# Designing a Minibinder for a Tyrosine-Type Recombinase/Integrase

How does a small helical protein hold a surface that is mostly greasy but dotted with charge? The target is a tyrosine-type recombinase/integrase from Alphaproteobacteria, possibly one domain of it. This enzyme family cuts and rejoins DNA. Structures and binding changes alike are computed by a model, not measured in a laboratory.

Target sequence: MREDLFILLDALGDDPRALRDRALLLIGWAGGFRSSELVGLDLNDVEEVREGRVLHLRRSKTDQMGQGRKIGIPLGRTRHCPVAALSAWLGILNKDEGPIFRPVDRHGNVQPDRLRADAVSTILEFPRFGRRLWA

Starting binder sequence: MEEEEEEREDLLIMHIIFYIAGELYLRVRERAGKKYRKRVKRIMKKGKKAHKVLEKMYNDPSKRTKENIEKYLKLAKEFYLSAKELEEELN

Predicted starting complex, target first:
């Protein structure tokens, strides 16, 4: 049953938007990130380690101490793990600095700007996406 | 517990599948325009069926059964493939 889920996901497209959105959803899940936190992640916030990746969350409005946080994202055991999804997206992005998650235009070209938090909320929040889809 | 974490992960994977298929549908609907209105409506109906099953499981953990997951997979695949077929005709 889980393998059937993975087989269907594998059959979906590998276009830049799909790769970005897979990474968004899997990283958001694994790290417990809010939409505002995800859009704030920069390439400099990613540290590669033997057992996965460490994401450095910069200070947020809810972080009254101003210390930031380190969030470990372990290597998953399946081909749809968050680290693999992020690596695939970073390979397409092919940048050294700036936002990790960026808009993708209708031609599949990744834009330089930071993705908006409300766009990410639509991706992450199944009910919000569902309402948009049939409108 | 591991079983509950597995269910949540499965729900996430089904969400990713639906999001990718839904985004394809939206792009195809926009490109197809008025000429393909009936066909786009048939694709939409397939998507609404998949949506209903996933929504049921999203809202109620007791509905995250093997039967519902299999039903969702069949419907989501039909939704995706029908949208993909139209996209290829438009290319």
């Amino acid at each position: 049953m889980r393998e059937d889920l993975f087989i269907l996901l594998d059959a979906l497209g590998d276009d830049p938007r799909a790769l970005r959105d897979r990474a968004l959803l899997l990283i958001g899940w694994a790290g417990g990130f809010r939409s505002s936190e995800l859009v704030g992640l920069d390439l400099n916030d990613v540290e590669e380690v033997r057992e996965g990746r460490v994401l450095h969350l910069r200070r947020s409005k809810t972080d009254q101490m101003g210390q930031g946080r380190k969030i470990g994202i372990p290597l998953g055991r399946t081909r749809h793990c968050p680290v693999a999804a992020l690596s695939a997206w970073l390979g397409i992005l092919n940048k050294d600095e700036g936002p990790i998650f960026r808009p993708v235009d209708r031609h599949g070209n990744v834009q330089p700007d930071r993705l908006r938090a409300d766009a990410v909320s639509t991706i992450l929040e199944f009910p919000r996406f569902g309402r948009r889809l049939w409108a | 517990m591991e079983e509950e974490e597995e269910e949540r992960e499965d729900l996430l994977i089904m969400h990713i599948i639906f999001y990718i298929a839904g985004e394809l549908y939206l792009r195809v609907r926009e490109r197809a325009g008025k000429k393909y209105r009936k066909r786009v409506k048939r694709i939409m109906k397939k998507g609404k069926k998949a949506h209903k099953v996933l929504e049921k499981m999203y809202n109620d953990p007791s509905k995250r059964t093997k039967e519902n997951i299999e039903k969702y997979l069949k419907l989501a695949k039909e939704f995706y493939l029908s949208a993909k077929e139209l996209e290829e005709e438009l290319n």

The target offers leucines (L5, L8, L9, L25, L26), an aromatic group (F126, F129, W134) and charged residues such as R2, D4, R17 and D21. The binder answers with three helices. Helix 1 supplies most of the contacts, while helices 2 and 3 brace its two sides. Each round below mutates the current lead, which begins as the starting design.

## Round 1

Identify the impact of L to F at position 54 (helix 2) together with L to A at position 73 (helix 3) on the binder's predicted binding strength.

Predicted binding strength increases, and both mutations carry forward into the lead. Binder F54 still rests against target F126, as L54 did. Binder L73 touched target D4, L5 and L8; A73 only grazes them. Nearby, binder I13 gains target H80 and E70 gains M1, though E6 loses its salt bridge with R2. Perhaps the smaller alanine lets its neighbors settle closer, but the two mutations are not separated.

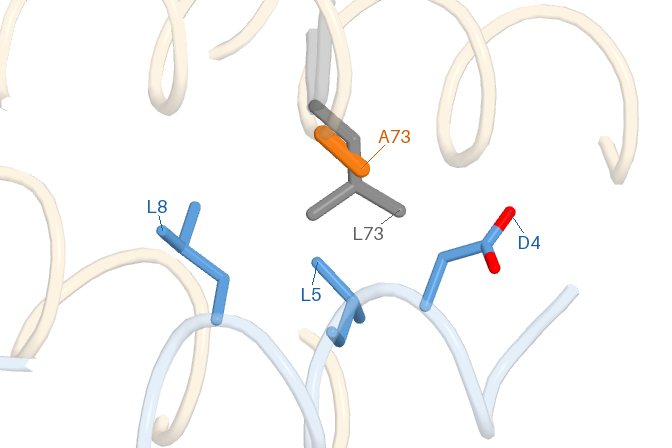
Close-up of L73A, with the old side chain gray, the new one orange and target residues D4, L5 and L8 blue. The close-ups each come from a single predicted structure, whose polar contacts are dashed; the discussion ignores those that don't recur across predictions.

## Round 2

In terms of predicted binding, is the G to Y variant at position 47, in helix 2, an improvement or a regression over the current lead?

A regression, and a large one by the model's reckoning; the lead stays as it is. Binder G47 has only slight contact with target W134, whereas Y47 presses against both L133 and W134. Meanwhile binder F18, in helix 1, loses target F129 and L133. A likely reason is size: a bulky ring where there was no side chain may disturb contacts already in place.

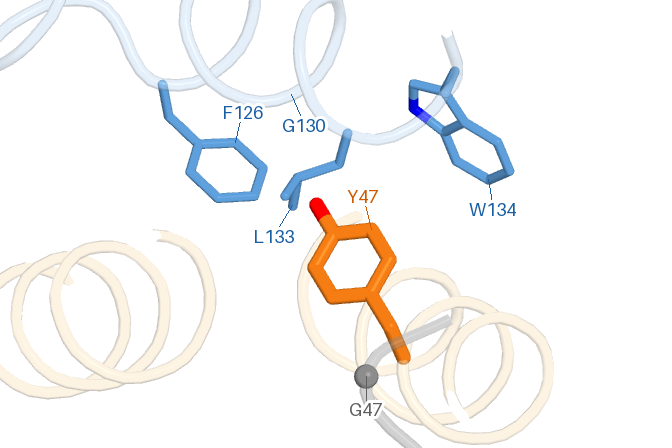
Close-up of G47Y with target residues F126, G130, L133 and W134.

## Round 3

If H to F at position 15 (helix 1) and M to K at position 44 (helix 2) were adopted, would they be worth keeping for binding purposes?

No, predicted binding declines sharply with them, and the lead is unchanged. Binder H15 touches target L25, L124 and F126 and hydrogen-bonds to the backbone of I123. F15 keeps L25 and F126 but loses L124 and the hydrogen bond, which phenylalanine's nonpolar side chain cannot replace. Binder K44 stays against W134 and adds a hydrogen bond to its backbone. The lost bond at 15 may matter, but the pair is tested only together.

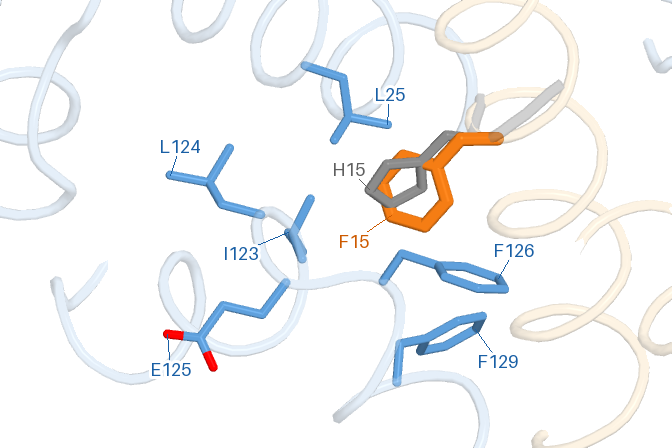
Close-up of H15F with target residues L25, I123, L124, E125, F126 and F129.

## Round 4

Claim: the variant with I to R at position 17 (helix 1) and K to R at position 48 (helix 2) binds the target about as well as the current lead. True or false?

False; the variant is predicted to bind far worse, so the lead stands. Binder I17 sits among target L5, L8 and L9, and K48 lies against W134. The model cannot place the variant reliably, so its new contacts can't be read. K48R keeps its positive charge, while I17R puts a charge among leucines, a plausible but unisolated cause.

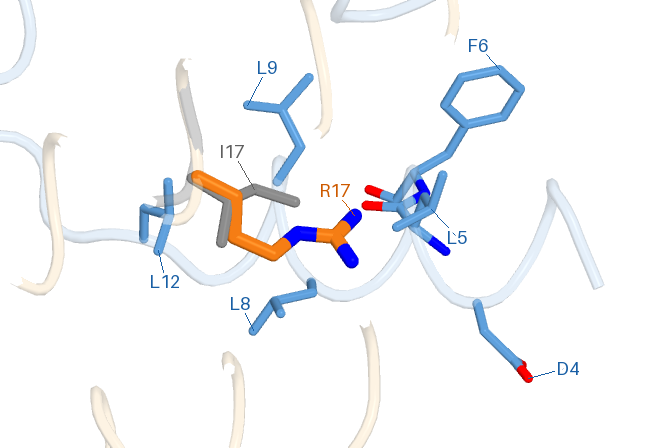
Close-up of I17R, laid onto the earlier design's pose, with target residues D4, L5, F6, L8, L9 and L12.

## Round 5

Rate L to A at position 12 (helix 1) plus E to K at position 70 (helix 3) as a modification to the binder's predicted binding.

Harmful, most likely; the lead remains in place. Binder L12 fills against target L25, L26 and W29, and A12 gives up L25. Binder E70 touches target M1, but K70 has only a faint contact with D4. Binder L11 and H15 both pick up W29, yet I13 loses L5 and H80. Alanine's smaller greasy surface may contribute, though E70K could share the blame.

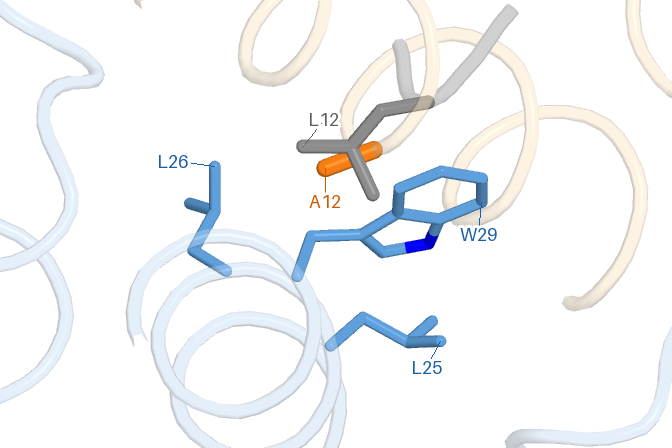
Close-up of L12A with target residues L25, L26 and W29.

## Round 6

Identify the impact of Y to L at position 19, in helix 1, on the binder's predicted binding strength.

Predicted binding strength decreases by a large margin, and Y19 stays. In the lead, this tyrosine touches target D21, I123 and F129. The variant has no trustworthy predicted pose, so there are no new contacts to compare. Leucine is itself greasy and fairly large, and the contacts do not explain so steep a fall.

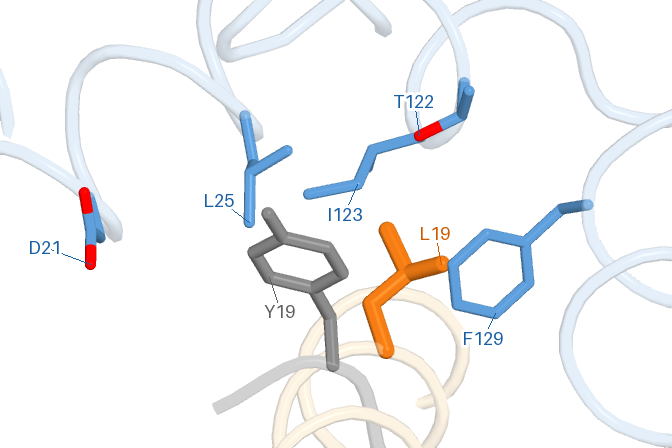
Close-up of Y19L with target residues D21, L25, T122, I123 and F129.

## Round 7

In terms of predicted binding, is the variant with L to I at position 12 and L to F at position 26, both in helix 1, an improvement or a regression over the current lead?

A regression, again predicted to be large; neither mutation is kept. Binder I12 holds target L26 and W29 but loses L25. Binder F26 stays against L133, as L26 did. Elsewhere, binder I16 loses L9 and R29 loses its hydrogen bond to the backbone of A135. Side-chain shape may matter here, but the pair cannot be untangled.

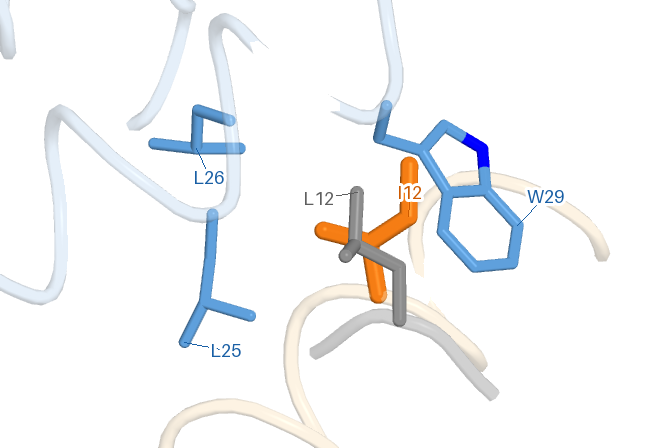
Close-up of L12I with target residues L25, L26 and W29.

## Round 8

If K to M at position 66, in helix 3, were adopted, would it be worth keeping for binding purposes?

Not especially; predicted binding barely changes, and the lead keeps K66. Binder K66 lies against target M1, and M66 does the same while also reaching R2. Both side chains are long and flexible, which may be why the swap costs so little.

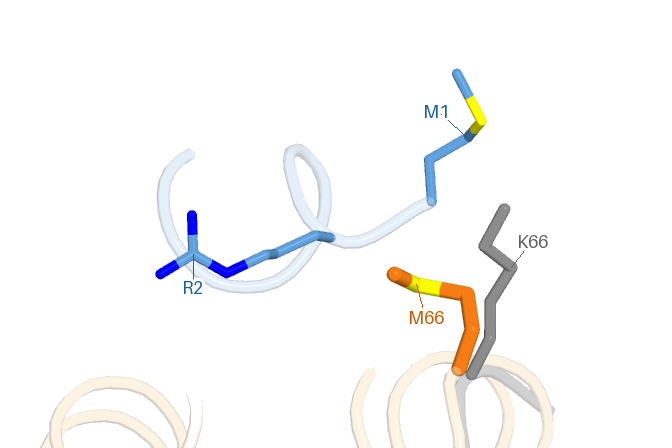
Close-up of K66M with target residues M1 and R2.

## Round 9

Claim: the variant with I to E at position 17 and E to I at position 23, both in helix 1, binds the target about as well as the current lead. True or false?

False; it is predicted to bind far worse, and the lead holds. Binder I17 nestles against target L5, L8 and L9, while E23 touches F129. The variant's pose is too uncertain to read. A negative charge at 17 probably suits those leucines poorly, but E23I changes too, so the fault is not assigned.

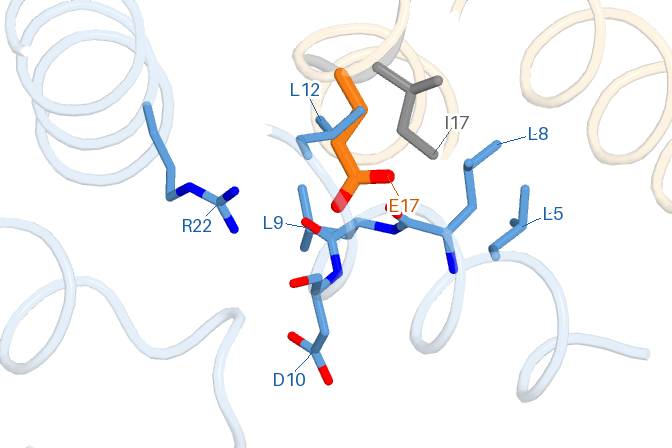
Close-up of I17E, laid onto the earlier design's pose, with target residues L5, L8, L9, D10, L12 and R22.

## Round 10

Rate L to V at position 11, in helix 1, as a modification to the binder's predicted binding.

Neutral, most likely, so the lead is not replaced. Neither binder L11 nor V11 keeps a steady contact with the target. The one change nearby is that binder R27 now touches target R17. A small trim between two greasy side chains, away from the interface, plausibly has little to disturb.

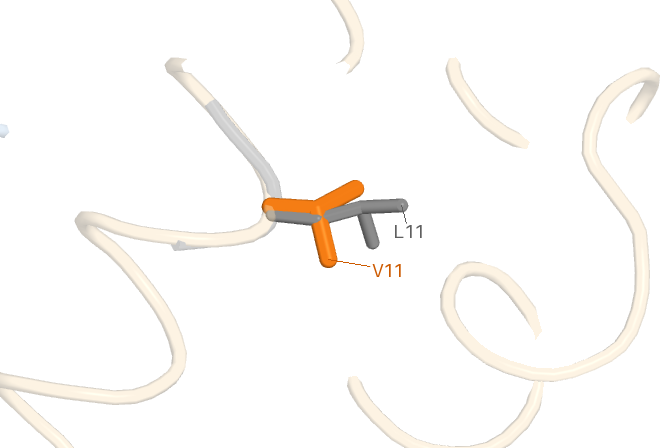
Close-up of L11V, with no target residue close enough to be drawn.

## Round 11

Identify the impact of D to F at position 10 (helix 1) together with Y to L at position 72 (helix 3) on the binder's predicted binding strength.

Predicted binding strength decreases greatly, and the lead is retained. Binder D10 touches target R2 and L5 and forms a salt bridge with R2. F10 keeps only L5, since it has no charge to offer the arginine. Binder E6 regains a salt bridge with R2, but L72 loses the contact Y72 made with L5. Either loss could contribute.

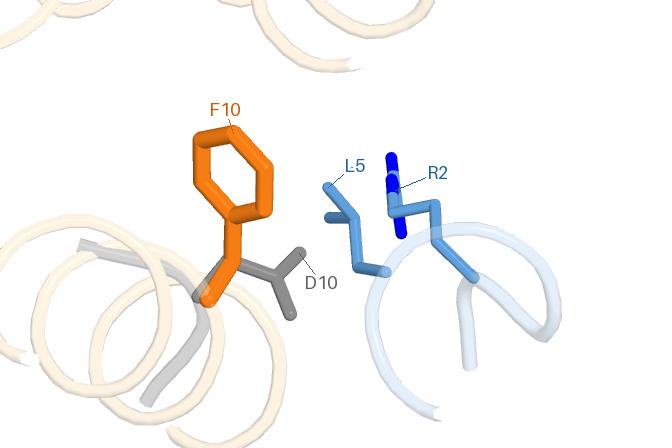
Close-up of D10F with target residues R2 and L5.

## Round 12

In terms of predicted binding, is the variant with E to Q at position 23 (helix 1) and K to L at position 66 (helix 3) an improvement or a regression over the current lead?

Neither; it is predicted to perform on par, and the lead stays. Binder E23 touches target F129, while Q23 sits loosely near R17 and F129. Binder L66 keeps K66's contact with M1. Glutamine is close to glutamate in size, so losing the charge here seems to cost little.

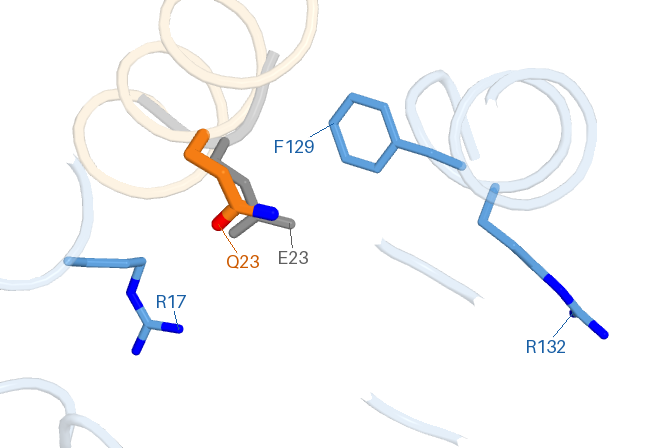
Close-up of E23Q with target residues R17, F129 and R132.

## Round 13

If I to A at position 16, in helix 1, were adopted, would it be worth keeping for binding purposes?

No, predicted binding declines steeply with it, and I16 remains. Binder I16 touches target L9, L25 and L26; A16 is left with a slight contact with L25. As the only mutation, it takes the blame alone. The likely reason is lost greasy surface in the midst of leucines.

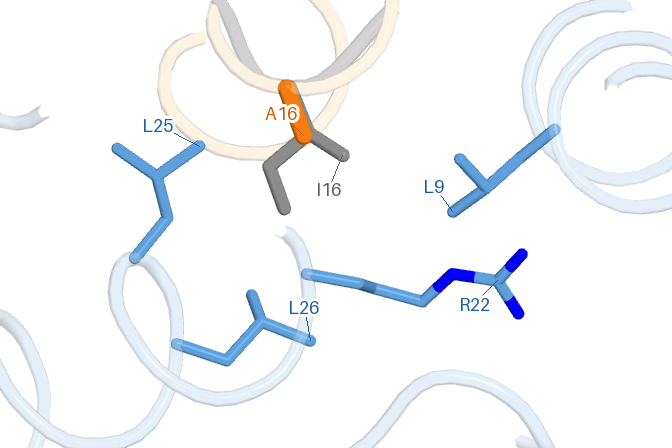
Close-up of I16A with target residues L9, R22, L25 and L26.

## Round 14

Claim: the variant with L to V at position 26 and R to K at position 29, both in helix 1, binds the target about as well as the current lead. True or false?

False; the variant is predicted to bind worse, and the lead is kept. Binder L26 sits against target L133, which V26 only skims. K29 preserves R29's hydrogen bond to the backbone of A135. Valine's smaller side chain is therefore the likelier weak point, though the two are not tested apart.

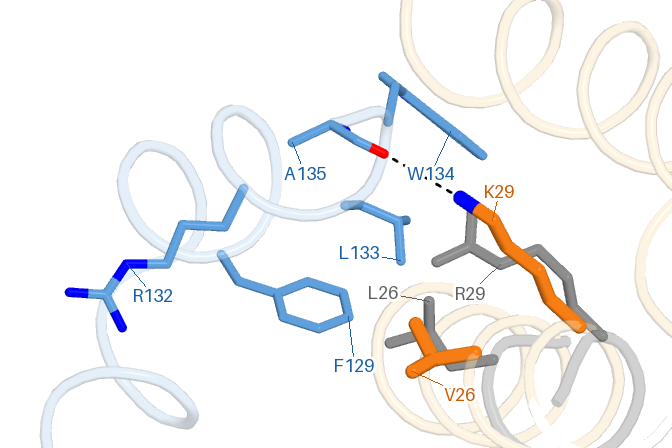
Close-up of L26V and R29K with target residues F129, R132, L133, W134 and A135.

## Round 15

Rate Y to V at position 19, in helix 1, as a modification to the binder's predicted binding.

Beneficial, most likely; V19 joins F54 and A73 in the lead. Binder Y19 touches target D21, I123 and F129. V19 keeps I123 and F129 and trades D21 for L25, while binder I17 gains L12 and E23 gains R17. A small greasy side chain seems to suit this spot, yet the contacts do not explain why valine succeeds where leucine fails.

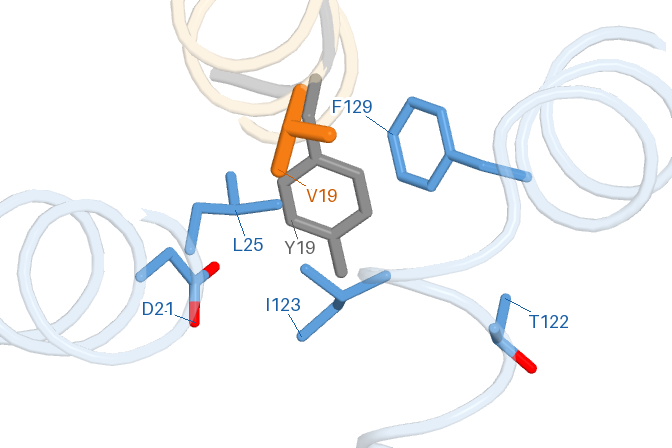
Close-up of Y19V with target residues D21, L25, T122, I123 and F129.

## Round 16

Identify the impact of L to F at position 12 together with H to M at position 15, both in helix 1, on the binder's predicted binding strength.

Predicted binding strength decreases by a large margin, so the lead is unchanged. Binder F12 still meets target L25, L26 and W29. M15 keeps F126 but loses L25, L124 and the hydrogen bond to the backbone of I123, which its side chain is poorly suited to make. That loss is a plausible cause, but F12's added bulk cannot be excluded.

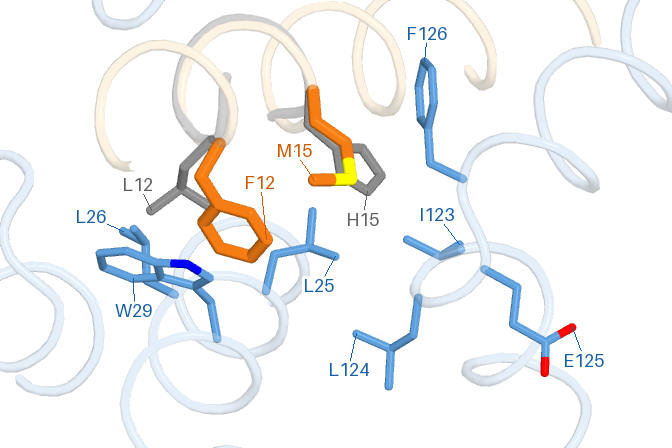
Close-up of L12F and H15M with target residues L25, L26, W29, I123, L124, E125 and F126.

## The final design

The best design carries L54F, L73A and Y19V, and is predicted to bind far better than the starting design.

Final binder sequence: MEEEEEEREDLLIMHIIFVIAGELYLRVRERAGKKYRKRVKRIMKKGKKAHKVFEKMYNDPSKRTKENIEKYAKLAKEFYLSAKELEEELN

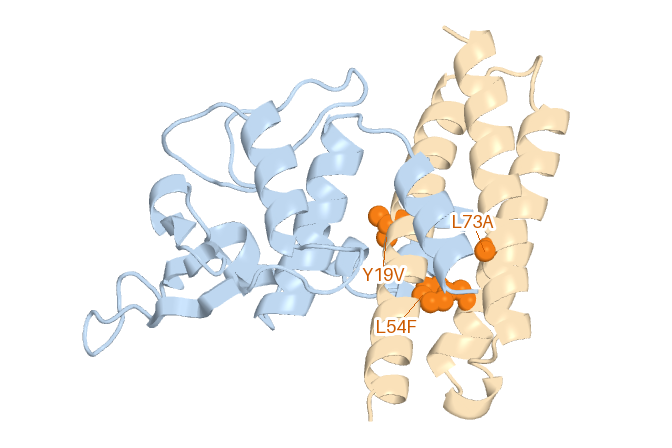
The whole final complex, with the target pale blue, the binder pale orange and the side chains that differ from the start shown as orange spheres.

## What this target wants from a binder

The predictions favor a greasy stripe along helix 1. Position 16 has the clearest case: isoleucine reaches the target's leucines, and alanine alone costs a great deal. Isoleucine at 17 also looks valuable, since both variants that put a charge there fare badly, though always with a partner mutation. Leucine is favored at 12 and 26 with the same caution.

Position 19 favors valine over tyrosine, and leucine should be avoided, for reasons the contacts leave open. At 15, histidine's hydrogen bond to the backbone of target I123 seems worth keeping. At 10, an acidic side chain suits target R2. Both lessons rest on paired mutations.

On the supporting helices, phenylalanine at 54 and alanine at 73 are favored as a pair, and a bulky tyrosine at 47 is best avoided. Positions 11 and 66 appear tolerant of the greasy swaps tried, and 23 seems to accept glutamine. These are predictions, and whether the final design really binds remains unknown.